Target, an integrase SAM-like N-terminal domain-containing protein from Acidobacteriota: MARTIFQTKTSSINRATKAVAATDVSAYCPDLDTWPRSWMGLEKDLPAGEQLLACFRPFIEHLASSTLSRKTIRRHVDNLWMLGGEIIRGLHYDPSLRKMPADRLLRNVIHEDGGPLVHNGSEEQQRSFDSTCRKFHRFLTQSQR

Starting binder, a 79-residue minibinder: MVTRERAFELKIAALRALGVSDYVYTELEDPNEFRYAALDSDGDEWQAVVYLETGNLRLYRKRVGEIFFRNVYEYKAPQ

Computed backbone of the complex, before any changes:
């Protein structure tokens, strides 16, 4: 019986299932685990970036399991990277925010009407970004029940 | 497409209509759009962008005690 790399050592069906979900996410964002370092301006930014990534991951998995086209999912994932960058950039203007839990940061940044003003973004990029932020806001709201 | 002068007029009119103070620091980071920052008398911070291609404007506000800017006004130019 052929074994996939997903069973190499966790020895659990849950691990194999997570490996498959991670593979699906990897189709859209193979470098996801590098996002915290890609956002950081200071080493102090890393814990916040890692917490943000942990908040983003369930939403990315949700997108990957949806009926959206691959092109649409990739656009949302690119916009999430941009969102993380905007949030981490915000920490430089108010360093006390580095102590705030990432889920609280997100609730302050994204709304039912969209997200923050994107640095150097065109109007079309801002519209696309806001669409992702609205979808993420809905996801978070539904998850909170 | 709008001129830089028109973009400046749109920003000033929008901020004045919202009662924002006229302490303005202009930061031009992209030649295809004007970005604009202000601080009003209540201590709230403002950012505006006018998209030169369309003449559309967005205003964002970060209130005292808030963490990030939120879009609070949008103007769509007649085309």
């Amino acid at each position: 019986m052929a074994r996939t790399i997903f069973q190499t050592k966790t020895s659990s069906i849950n691990r194999a299932t997570k490996a498959v979900a991670a593979t699906d996410v990897s189709a859209y964002c193979p470098d996801l685990d590098t996002w915290p370092r890609s956002w950081m301006g200071l080493e102090k930014d890393l814990p916040a970036g890692e917490q943000l990534l942990a908040c983003f991951r369930p939403f990315i998995e949700h997108l990957a399991s949806s009926t959206l086209s691959r092109k649409t999912i990739r656009r949302h994932v690119d916009n999430l990277w941009m969102l993380g960058g905007e949030i981490i950039r915000g920490l430089h203007y108010d360093p006390s925010l580095r102590k705030m839990p990432a889920d609280r940061l997100l609730r302050n940044v994204i709304h039912e009407d969209g997200g923050p003003l994107v640095h150097n973004g065109s109007e079309e990029q801002q519209r696309s970004f806001d669409s992702t932020c609205r979808k993420f806001h809905r996801f978070l709201t539904q998850s909170q029940r | 497409m709008v001129t830089r002068e028109r973009a400046f007029e749109l920003k000033i009119a929008a901020l004045r209509a919202l009662g924002v103070s006229d302490y303005v620091y202009t930061e031009l980071e992209d030649p295809n759009e004007f970005r604009y920052a202000a601080l009003d008398s209540d201590g709230d911070e403002w950012q505006a962008v006018v998209y030169l291609e369309t003449g559309n404007l967005r205003l964002y506000r970060k209130r005292v005690g808030e963490i990030f800017f939120r879009n609070v006004y949008e103007y769509k130019a007649p085309q």

The site centred on a long target loop, I110 to S122, and the helices on either side. The binder laid its sheet across target L117, reached E123, Q126 and D130 with polar side chains, and set loop residues I67 and F68 against a largely hydrophobic patch around L97, M100 and V109. Below, residues numbered under 80 are the binder's and the rest are the target's. All structures and binding changes came from computation, and none was measured. Each mutant was compared with the template, the best design up to that point.

As a result of T54S, predicted affinity rose sharply. Threonine and serine both hydrogen-bonded from this loop to target E123, so the contacts did not explain the gain. Losing the methyl group may have let the hydroxyl or the loop settle more comfortably. This mutant became the template.

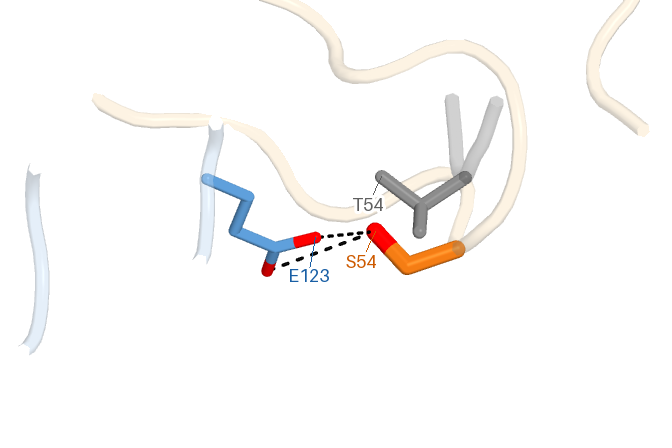
T54S beside target E123, with the old side chain in gray, the new one in orange and target residues in blue. In every panel, a dashed line is a polar contact in that particular model; the text goes by what most predictions agree on, which may be fewer bonds.

Predicted affinity for N56H+Y60R+I67H fell steeply, and the complex could not be modelled with confidence. In the template, N56 hydrogen-bonded to target E123, Y60 lay against L117, and I67 touched L97. Putting polar groups at two hydrophobic contacts was a plausible cause, but the mutations could not be separated.

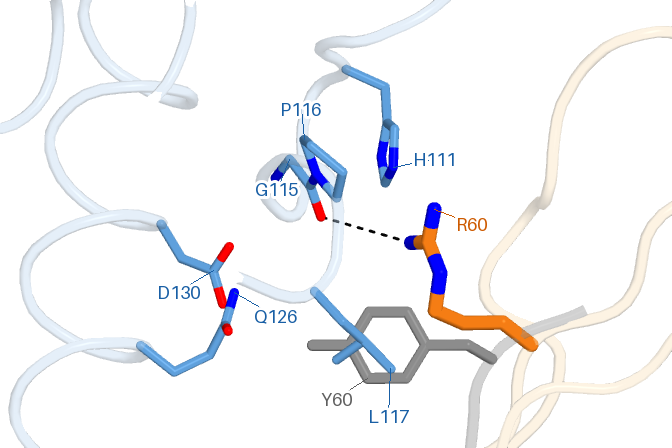
Y60R among target H111, P116, L117 and Q126.

Y51L+Y60I+I67V was scored against the template, and its predicted binding was much worse, with no reliable docking. The replacements were hydrophobic but smaller, removing the rings that met target E123 and L117 and shortening the side chain at L97. Size and shape probably mattered as well as hydrophobicity.

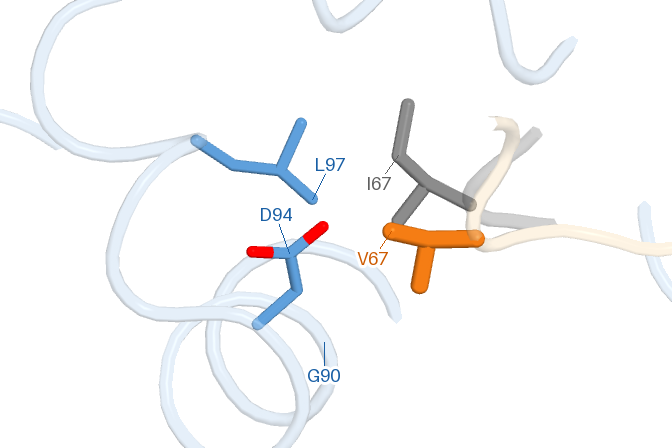
I67V near target G90, D94 and L97.

With L28E, the model predicted a loss of affinity. Neither side chain at this first-strand position made steady contact with the target. Binder R35 even gained a hydrogen bond to the backbone of target V118, so the contacts left the loss unexplained.

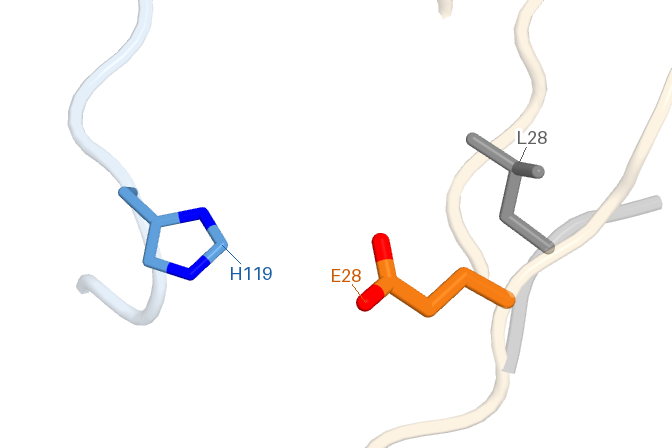
L28E, with target H119 nearby.

Predicted affinity for D30M+N56D+F69Y went down. Positions 30 and 69 only grazed the target before and after. D56 formed a salt bridge with target R127, but placed a negative charge beside E123, where the amide had made a hydrogen bond, and that repulsion may have outweighed the new pairing. Binder I67 picked up packing on G90 and Y93, while V49 lost L117 and R70 lost its salt bridge to D113.

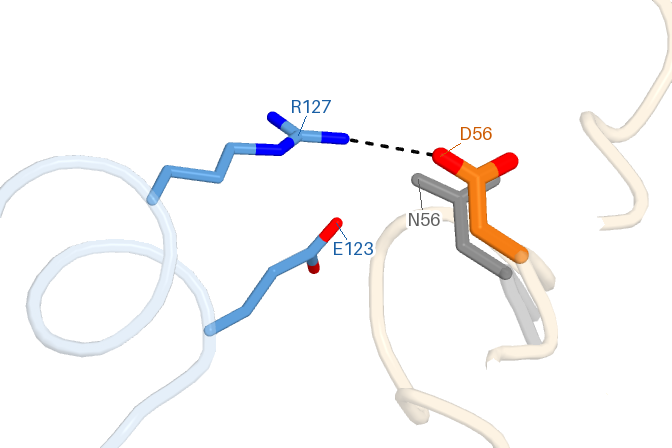
N56D with target E123 and R127.

Set against the template, L28E+V64F+I67L was predicted to bind better. E28 and F64 had no lasting target contacts, and L67 rested on target L97 as isoleucine had. Elsewhere, binder R35 gained a hydrogen bond to the G121 backbone and Y51 packed against S122, although R70 lost D113. Since L28E alone had been unfavorable, the benefit probably came from the other mutations or from the combination. All three were carried forward.

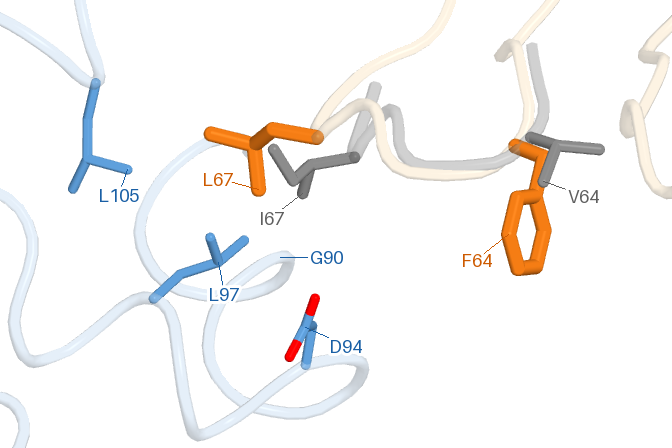
I67L and V64F, with target G90, D94, L97 and L105.

As a result of Y51F+N56D+L67Q, much of the predicted affinity was lost, and no trustworthy complex emerged. The mutant removed the hydroxyl from the ring lying on target S122 and E123, again put an acid at the position facing E123, and made the contact with L97 polar. Any of these could have contributed.

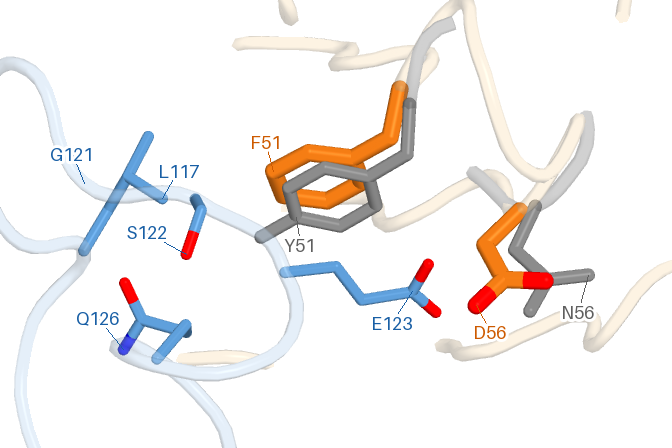
Y51F and N56D laid onto the template's pose, near target L117, S122 and E123.

Predicted affinity for Y25M+F68K+N71L dropped sharply. F68 had nestled against target I87, G90 and V109, whereas the lysine packed only on N108. The binder shifted, L67 came off L97, and D30 came to rest on N120. Position 25 was out of contact throughout, and position 71 gave up only a glancing touch on H111. The lost hydrophobic packing looked the likeliest cause in this background.

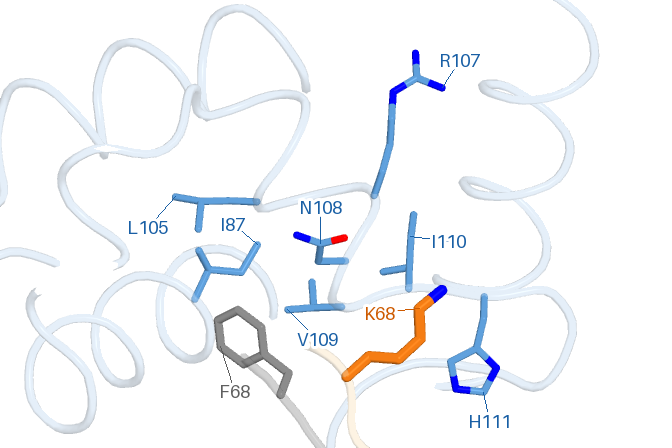
F68K among target I87, L105, N108, V109 and H111.

R70L was compared with the template, and its modelled binding was far weaker, with the binder's placement uncertain. The fifth-strand arginine had packed against target H111, just before the acidic E112 and D113. Leucine is shorter and uncharged, so this single mutation suggested that the loop needed arginine's reach, its charge, or both.

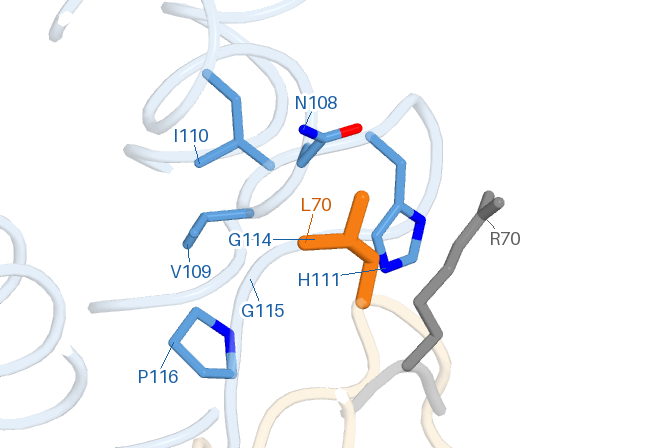
R70L laid onto the template's pose, beside target I110, H111 and P116.

R58A brought a large predicted loss of affinity and also left no dependable pose. From the fourth strand, R58 had lain along target Q126 and formed a salt bridge with D130. Alanine could do neither, which pointed to this arginine as an anchor on the target helix.

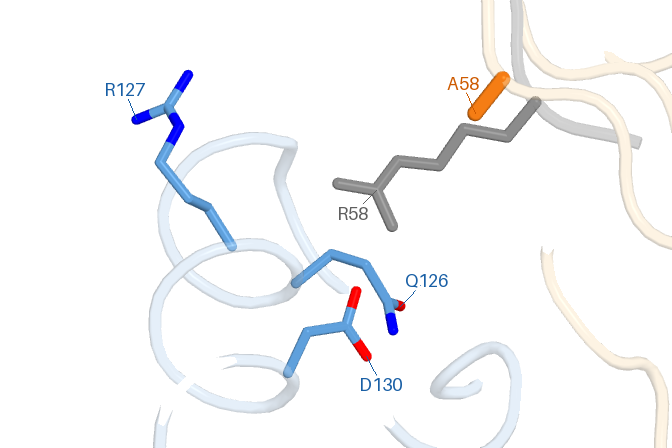
R58A facing target Q126, R127 and D130.

Predicted affinity for E33M+R35K+Y60L declined. M33 barely reached the target, much like the glutamate. K35 lost the arginine's hydrogen bond to the G121 backbone and merely brushed L117, while L60 still packed on L117. Binder N32 gained contacts with N120 and S122, evidently too little to compensate. Lysine has fewer hydrogen-bond donors than arginine and leucine less surface than tyrosine, and either may have hurt.

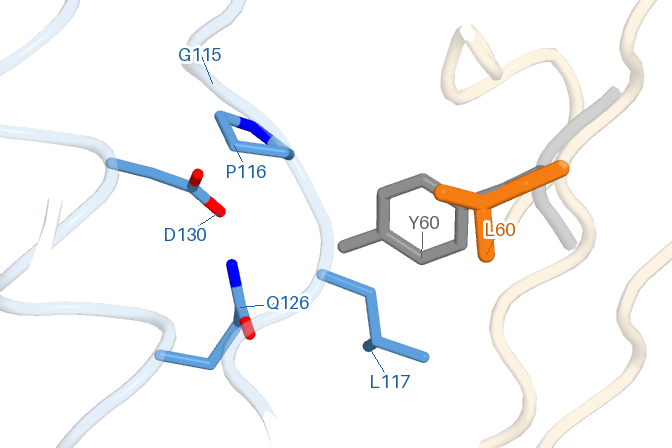
Y60L beside target G115, P116 and L117.

Scored against the template, I12V was predicted to bind better. Position 12 lay in the binder's helix and made no steady target contact with either side chain. An adjustment of internal packing was conceivable, but the contacts offered no explanation. The mutation was kept.

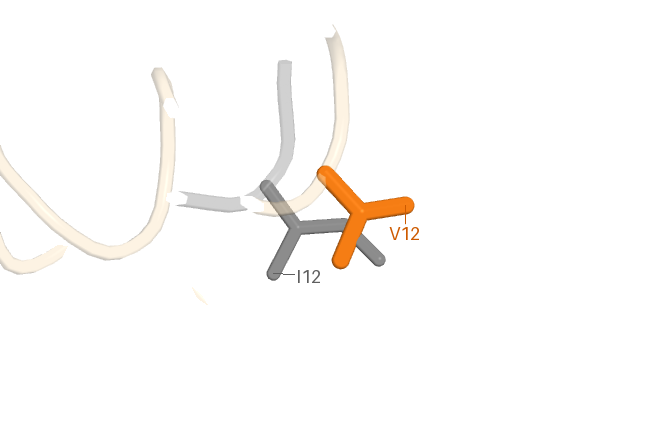
I12V, with no target residue close enough to draw.

As a result of F68K alone, predicted affinity fell a long way. In this template the ring sat among target L97, M100, L105, N108 and V109. Lysine instead lay against N108 and H111 and hydrogen-bonded to the I110 backbone. L67 moved from L97 to N108, and R35 exchanged its bond to G121 for packing on L117 and H119. Here the new contacts apparently could not pay for vacating the hydrophobic patch.

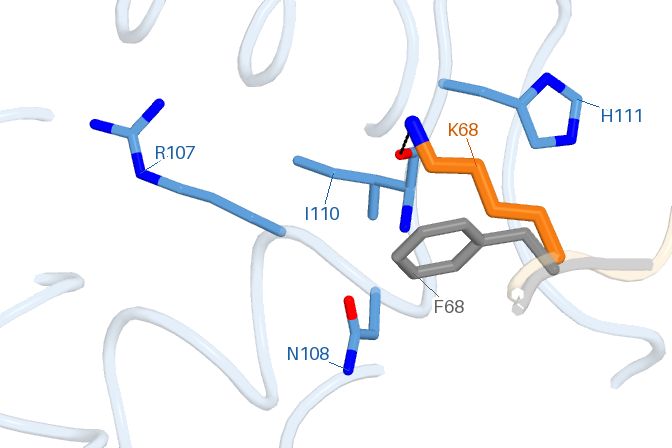
F68K, with the old binder laid onto the new pose, near target R107, N108, I110 and H111.

Predicted affinity for D44N+F68K+N71L was much lower. Positions 44 and 71 had no stable target contacts before or after. K68 traded the ring's packing for a hydrogen bond to the target R107 backbone, and binder R58 lost its packing on Q126. The result resembled that of F68K alone.

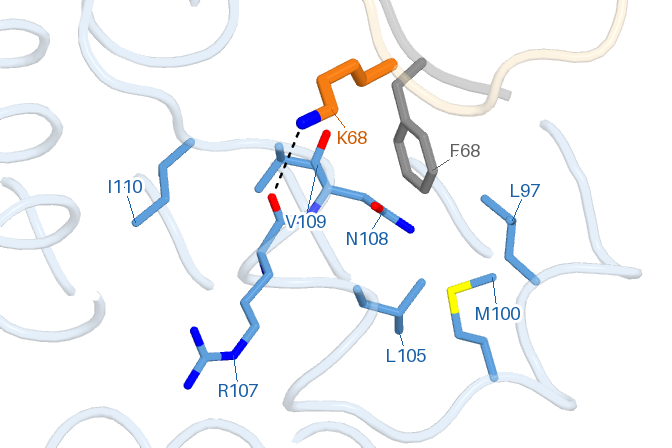
F68K with target L97, M100, L105, R107 and V109.

D44N on its own was judged by the model to bind worse than the template. Neither form of this third-strand residue engaged the target. Binder R35 swapped its hydrogen bond to the G121 backbone for packing on L117, but how the mutation would cause that was unclear.

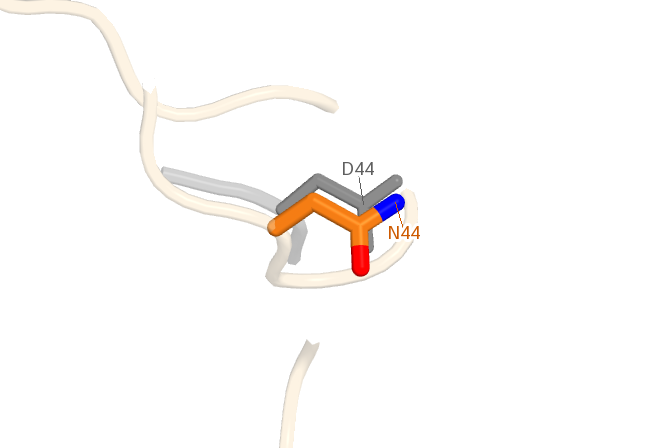
D44N, which has no target residue within drawing range.

With F8L+E33G+F68K, predicted affinity was gained. K68 again left the hydrophobic patch, bonding to the target R107 backbone and packing on N108 and H111. Position 8, in the helix, stayed out of contact, and G33 gave up the glutamate's light touch on G121 to E123. R35 lost its bond to G121, but the adjacent binder loop engaged target N120: D30 and N32 hydrogen-bonded to its backbone and P31 packed against it.

Glycine may have freed that loop to approach, or removed an unwelcome charge near E123. Given the earlier F68K mutants, the gain probably depended on E33G, F8L or both, though neither was tested alone. The triple mutant became the template.

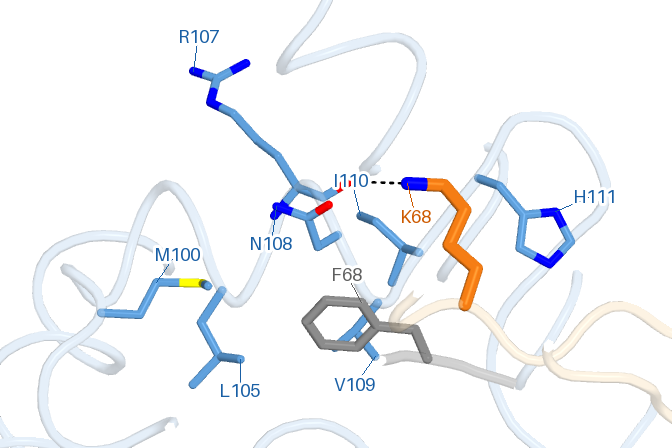
F68K near target R107, N108, V109 and H111.

Predicted affinity for N32H stayed about the same. Histidine kept the hydrogen bond to the target N120 backbone and the packing on G121 and S122, and added some against N120. The two polar side chains seemed to do much the same job, and the template kept its asparagine.

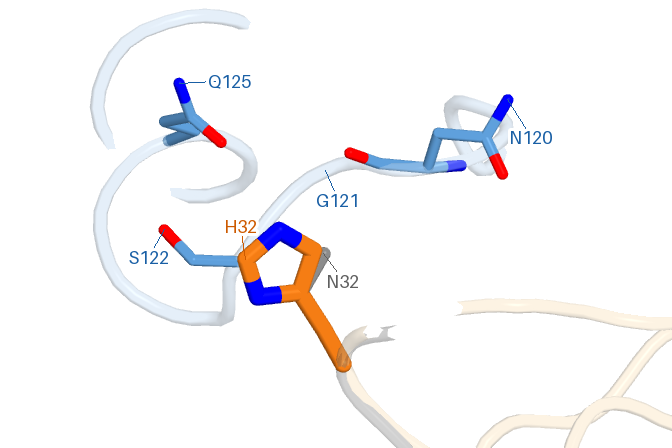
N32H against target N120, G121 and S122.

Y60E was scored against the template, and its predicted binding was far worse. Glutamate still touched target L117, but presumably a carboxylate was a poor substitute for an aromatic ring against leucine. Binder R58 gained contacts with G115 and L117, while R35 lost its hydrogen bond to H119 and L67 lost L97.

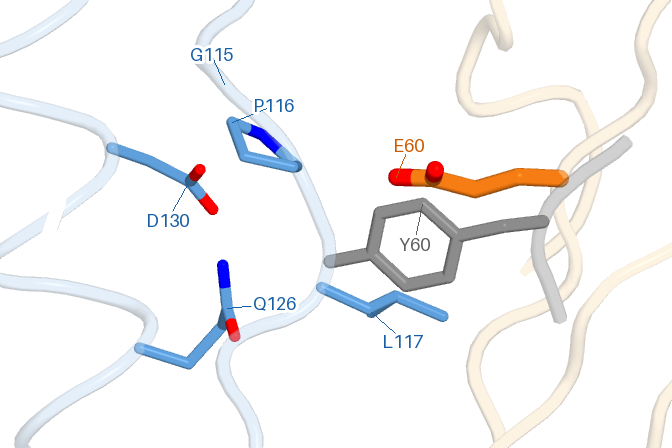
Y60E beside target G115, P116 and L117.

The best design overall was the template that emerged from F8L+E33G+F68K. It carried F8L+I12V+L28E+E33G+T54S+V64F+I67L+F68K and was predicted to bind far better than the start, with a confidently modelled interface.

Its sequence: MVTRERALELKVAALRALGVSDYVYTEEEDPNGFRYAALDSDGDEWQAVVYLESGNLRLYRKRFGELKFRNVYEYKAPQ

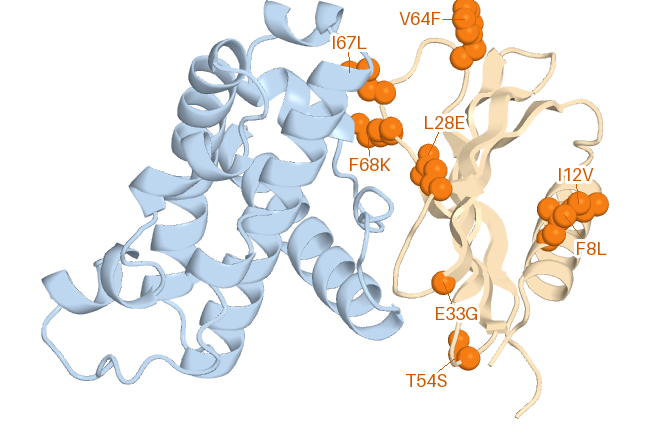
The final complex, with the target in pale blue, the binder in pale orange and side chains differing from the start as orange spheres.

For this target, the predictions favored arginine at binder positions 58 and 70, one pairing with target D130 and the other lying on H111 and, in the final model, bridging to E112 and D113. Between them, L117 was covered by V49, R35 and Y60, with R35 also bonding to the loop backbone and H119. Every mutant that replaced Y60 fared worse, although only glutamate was tried alone. Around E123, the models preferred neutral polar groups: serine at 54 and, on less direct evidence, asparagine at 56 and tyrosine at 51.

At the edges, they favored leucine at 67 against L97 and a loop at 30 to 32 close to N120, with asparagine or histidine at 32. Position 68 depended on context, with phenylalanine preferred to lysine except when F8L and E33G accompanied the change. The predictions argued against replacing either anchoring arginine with a shorter, uncharged residue, putting an acid at 60 or probably at 56, and assuming that positions away from the interface could be changed freely.